Q: What is the target, and what is the starting design?

A: The target is the CRISPR-associated endoribonuclease Cas2: MLFWVIYDISDDRLRLKVSEKCKDYGLKRLQKSAFFGDMSKNSAETLAVEVEKILSDEKNTEEDCVFLLPMCKSCISKKITIGRGFDEEQFMDKFYTFFR

The starting design is a 70-residue minibinder: SNNMTDDDYVRMLLKIIKKIVRGKLDEAMSLAKELKRILRESKIEEYKKQLFLAEANNLEEIVRAKKAAQ

All structures and binding outcomes here are computed predictions, not measurements.

Q: How does the binder sit?

A: Two helices lie against the target's strands. From helix 1, Asp6, Val10, Leu14 and Ile17 cover the target's Gln31, Ala34, Ile6, Tyr7, Phe67 and Leu69, while Lys18 forms a salt bridge with its Asp8. From helix 3, Leu51, Phe52 and Glu55 surround the target's Trp4, with Glu55 hydrogen-bonding to it.

Q: The first mutation is Ile17→Leu, where isoleucine rests on the target's Phe67 and Leu69. Is it favourable for binding?

A: Favourable, by prediction, so this becomes the parent, the design to beat. Leucine keeps both partners, the pose shifts, and binder Asp6 gains a backbone hydrogen bond to target Gln31. Leucine's different branching may fit this hydrophobic patch more comfortably.

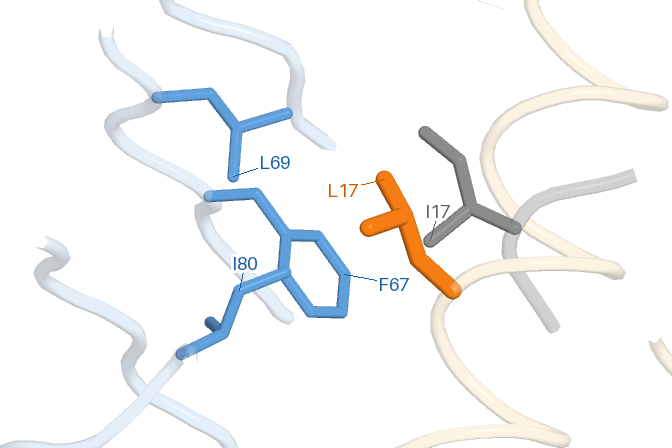
Ile17→Leu near target Phe67 and Leu69, with the old side chain gray, the new orange and target residues blue. Here and below, any dashes link polar atoms that lie close in one sampled model; the text counts only contacts that most of the models share.

Q: In Asp7→Ser/Lys18→Glu, the aspartate touches target Lys32, and the lysine meets target Asp8 and Phe99. Better or worse than the parent?

A: Far worse in the prediction, with no reliable pose. Glutamate would replace a salt bridge with repulsion, though losing Asp7 may also hurt.

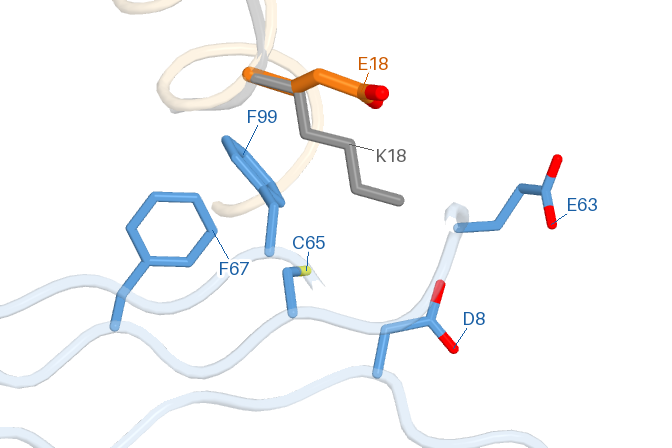
Lys18→Glu, overlaid on the parent's pose, near target Asp8 and Phe99.

Q: Asn58→Met/Glu61→Leu changes two residues without steady target contact. Stronger or weaker?

A: Predicted binding is weaker. Yet Met58 reaches target Met71, Cys75 and Phe91, Leu61 meets Ile82, and binder Ala65 touches target Glu88. These added contacts don't explain the decline.

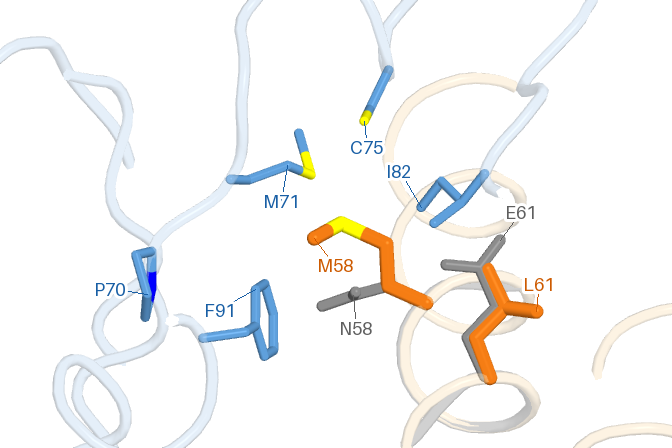
Asn58→Met/Glu61→Leu near target Met71, Ile82 and Phe91, with the parent overlaid on the new pose.

Q: Asp6→Trp/Leu13→Ile alters the residue hydrogen-bonded to target Gln31 and one resting on target Ile6. Keep or toss?

A: Toss; modelled binding worsens. Trp6 finds no lasting partner and Ile13 only grazes Ile6. The pose shifts, and binder Lys48 and Leu51 lose hold of target Leu30, including Lys48's hydrogen bond to its backbone. Either mutation could be unseating the binder.

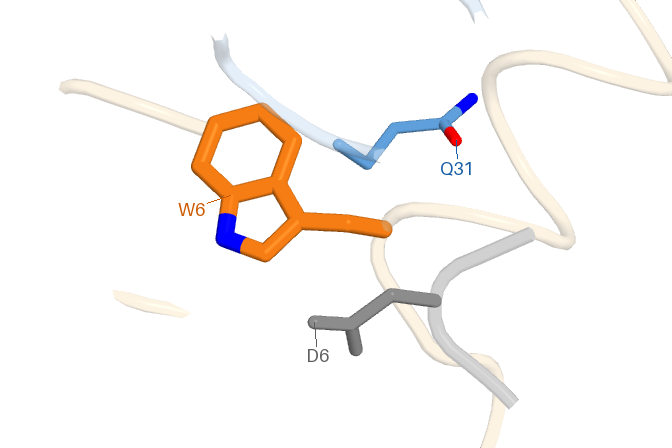
Asp6→Trp beside target Gln31.

Q: Is Lys49→Arg, at a position with no regular target contact, favourable or unfavourable?

A: Neither; the prediction looks neutral, and the parent stays. Arginine keeps the charge and also stays clear of the target. The pose shifts, with binder Val21 trading target Phe99 for Phe67.

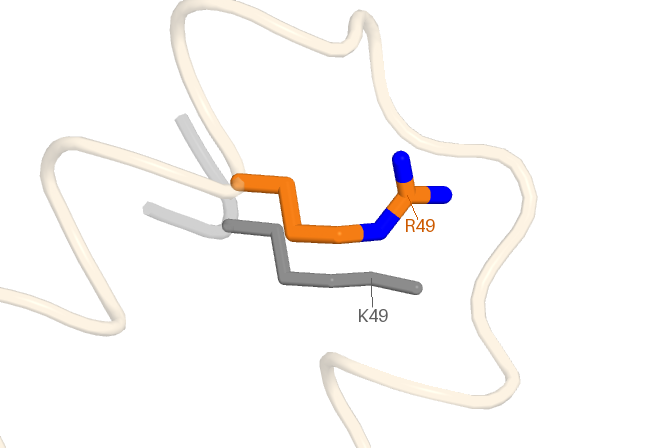
Lys49→Arg, with no target residue close enough to draw.

Q: Lys18→Ala/Leu51→His changes the partner of target Asp8 and the leucine against target Trp4, Leu30 and Phe36. Better or worse?

A: Much worse, as computed, and no convincing complex forms. Alanine cannot make the salt bridge, and histidine is polar for such a greasy site. Either could be responsible.

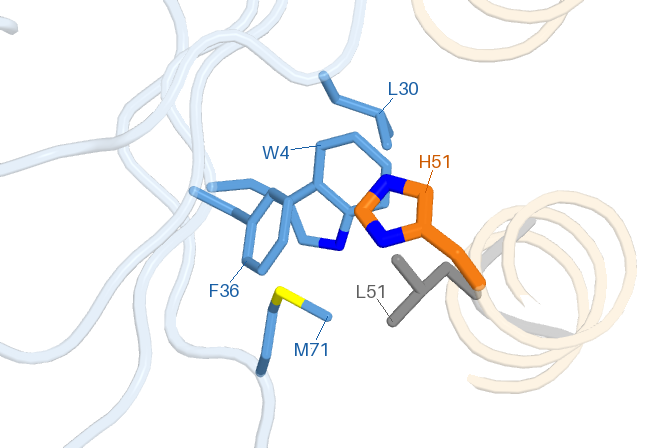
Leu51→His, overlaid on the parent's pose, near target Trp4, Leu30 and Phe36.

Q: Lys18→Arg/Leu51→Val revisits those positions and their contacts. Stronger or weaker?

A: Predicted to be far weaker, again without a trustworthy pose. Charge and hydrophobicity are preserved, so shape probably matters: valine may be too short, or arginine's broad tip may fit poorly.

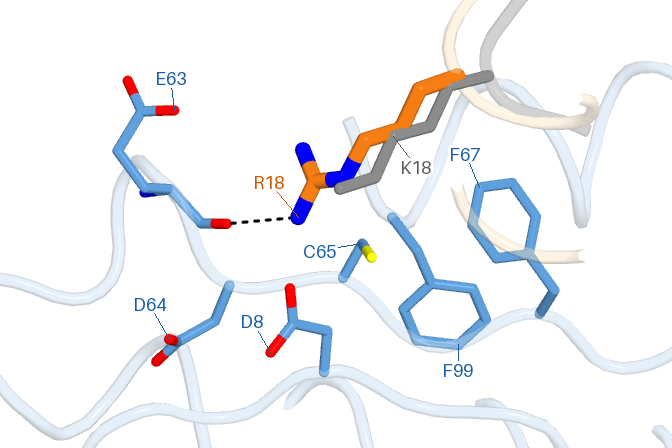
Lys18→Arg near target Asp8, Glu63 and Phe99.

Q: In Glu55→Leu/Ile62→Val, the glutamate lies against target Trp4 and Leu69, while the isoleucine has no steady partner. Keep or toss?

A: Keep; predicted binding improves greatly, making this the new parent. Leu55 sits against Trp4, and Val62 makes no consistent contact. Burying a charge is costly, so leucine plausibly suits this hydrophobic surface better, although the pair alone cannot assign credit.

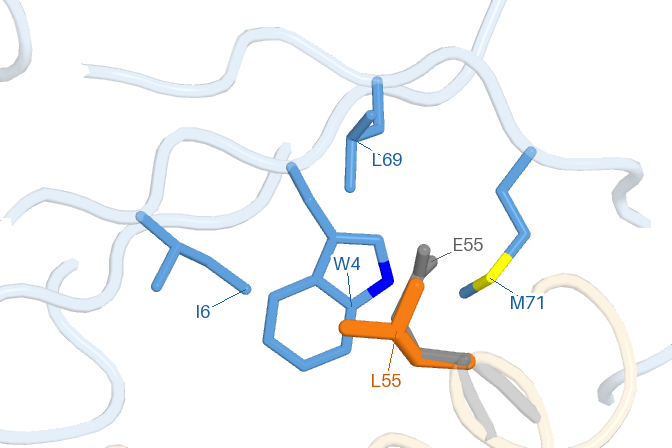
Glu55→Leu near target Trp4 and Leu69, with the previous parent overlaid on the new pose.

Q: Met4→Phe/Val62→Ile changes a loop residue and restores isoleucine, at positions that don't steadily touch the target. Favourable or unfavourable?

A: Neither; it looks neutral in the model, and the parent stands. The pose shifts, but neither new side chain engages the target.

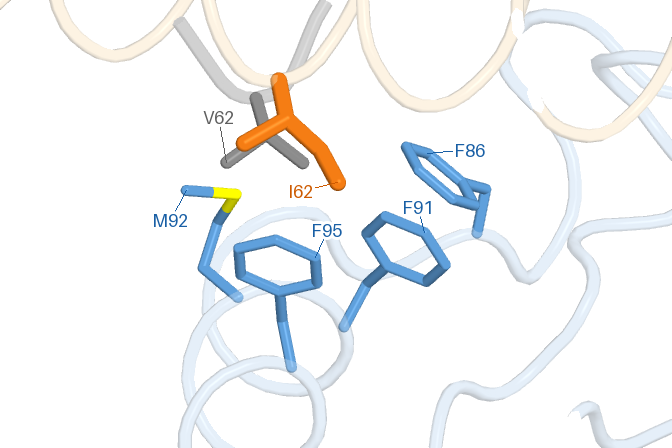
Val62→Ile with target Phe86, Phe91, Met92 and Phe95.

Q: In Asp7→Thr/Leu14→Trp, the aspartate touches target Lys32, and the leucine nestles among target Ile6, Tyr7, Asp8 and Phe67. Better or worse?

A: The prediction is far worse, with no dependable placement. Tryptophan is probably too bulky for so enclosed a spot, though threonine also removes a negative charge beside Lys32.

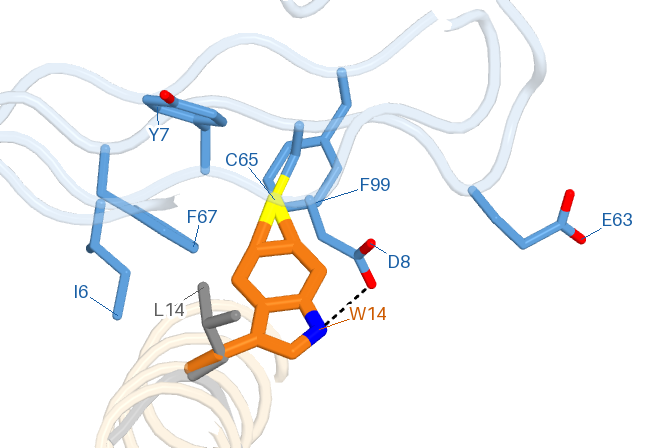
Leu14→Trp among target Ile6, Tyr7, Asp8 and Phe67.

Q: Leu17→Tyr/Lys66→Arg replaces the leucine on target Phe67 and Leu69, plus a lysine with no steady contact. Stronger or weaker?

A: Expected binding is much weaker, and the pose becomes uncertain. Tyrosine is the likelier cause, bringing a large ring and a hydroxyl to a patch that accepts isoleucine and leucine.

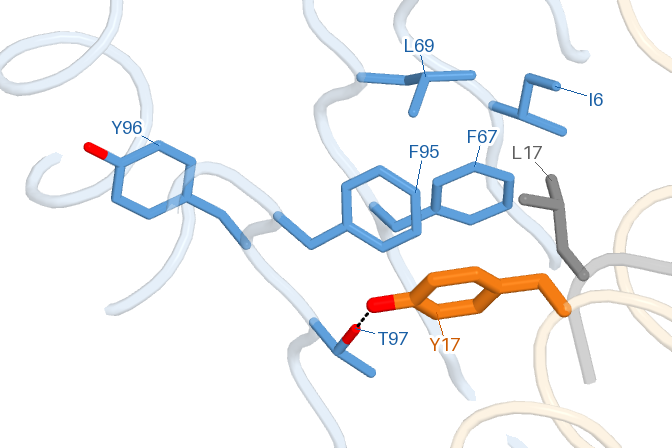
Leu17→Tyr near target Ile6, Phe67 and Leu69.

Q: Glu61→Tyr/Ala65→Asn changes two helix 3 residues without lasting target partners. Keep or toss?

A: Either; predicted binding is about equal, so the parent remains. Tyr61 meets target Phe86, Asn65 meets Glu88, and binder Val62 reaches target Met92. These peripheral contacts seem to add little.

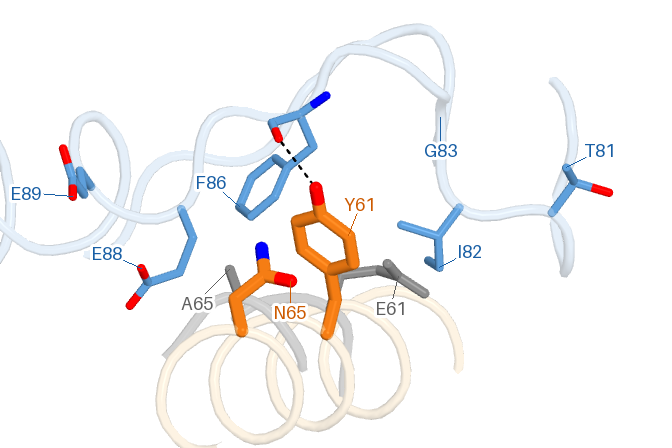
Glu61→Tyr/Ala65→Asn near target Phe86 and Glu88.

Q: Is Leu13→Tyr favourable or unfavourable, given that leucine only brushes target Ile6?

A: Unfavourable, by prediction. Tyrosine likewise just skims Ile6, so the contacts offer no explanation.

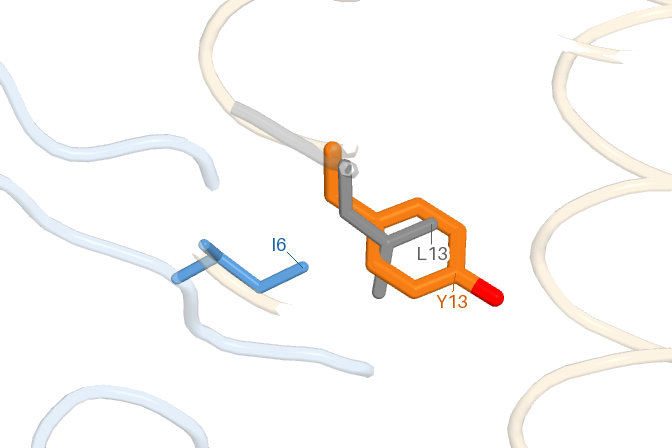
Leu13→Tyr beside target Ile6.

Q: Ala54→Gly removes a methyl group resting on target Met71. Better or worse?

A: Modelled binding is worse. The pose shifts, and glycine makes only glancing contact with target Met71 and Ile80. It probably costs both packing and helix stability.

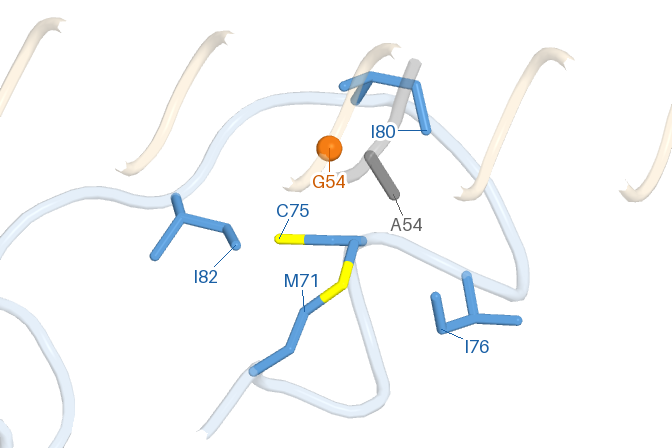
Ala54→Gly near target Met71 and Ile80.

Q: Val62→Ile now comes alone, at a position without steady contact. Stronger or weaker?

A: Neither; the predictions are about equal, and valine stays. Isoleucine finds no partner either, and binder Phe52 loses touch with target Gln31. Since position 62 hardly matters, Glu55→Leu evidently accounts for the large predicted gain earlier.

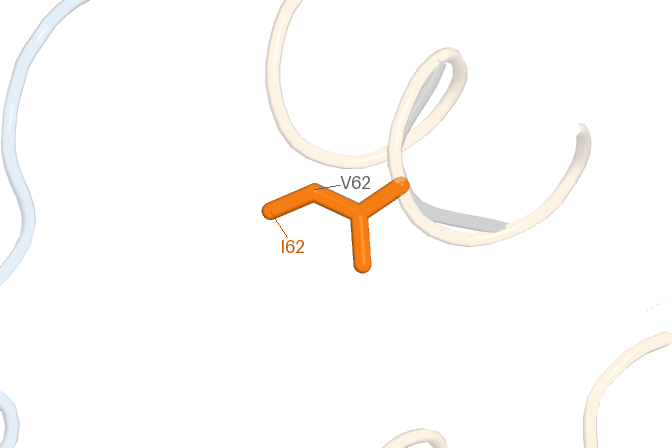
Val62→Ile, with the parent overlaid on the new pose and no target residue close enough to draw.

Q: In Tyr47→Phe/Leu55→His, the tyrosine grazes target Leu30 and the leucine presses on target Trp4. Keep or toss?

A: Toss; computed binding worsens sharply. Phe47 still only grazes Leu30, His55 touches target Trp4 and Met71, and binder Val62 reaches target Met92. Histidine is the likelier cause, since, like glutamate, it brings polarity to a hydrophobic site.

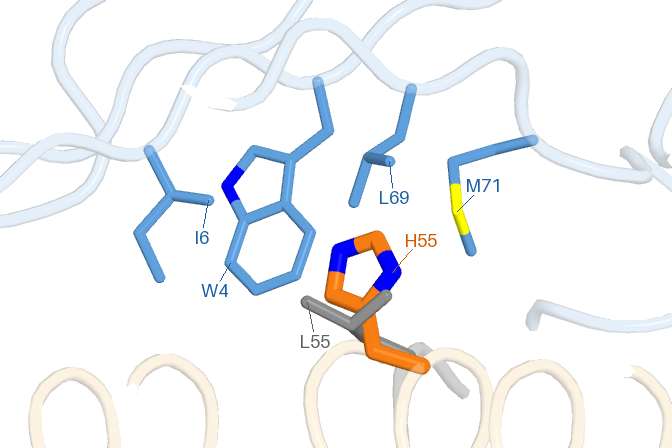
Leu55→His near target Trp4 and Met71.

Q: Which design is best overall?

A: The one carrying Ile17→Leu/Glu55→Leu/Ile62→Val, which has a confidently modelled interface and is predicted to bind far better than the start: SNNMTDDDYVRMLLKILKKIVRGKLDEAMSLAKELKRILRESKIEEYKKQLFLALANNLEEVVRAKKAAQ

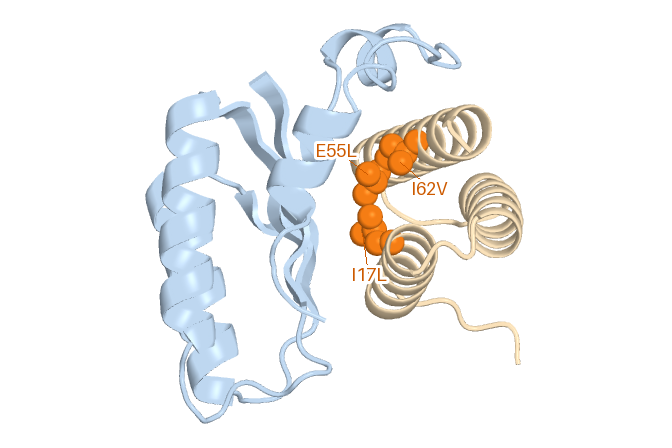
The final complex, with the target pale blue, the binder pale orange and side chains changed from the start as orange spheres.

Q: What does this target want from a binder?

A: The predictions favour medium-sized aliphatic side chains on its hydrophobic strands, most clearly leucine at binder position 55, against target Trp4, and at 17, against target Phe67 and Leu69. They also favour keeping Leu14, Leu51 and the Lys18 salt bridge to target Asp8, although these change only in paired mutations. Ala54 is preferred over glycine, and Leu13 over tyrosine. Val10 and Phe52 add packing, while Asp6, Asp7 and Lys48 hold the target's Leu30 to Lys32 stretch, though their individual worth is untested.

The results argue against large aromatics at binder positions 14 and 17, polar residues at 51 and 55, and a negative charge facing target Asp8. The conservative mutations at 49 and 62 look neutral, and extra contacts from 58, 61 and 65 bring no predicted gain.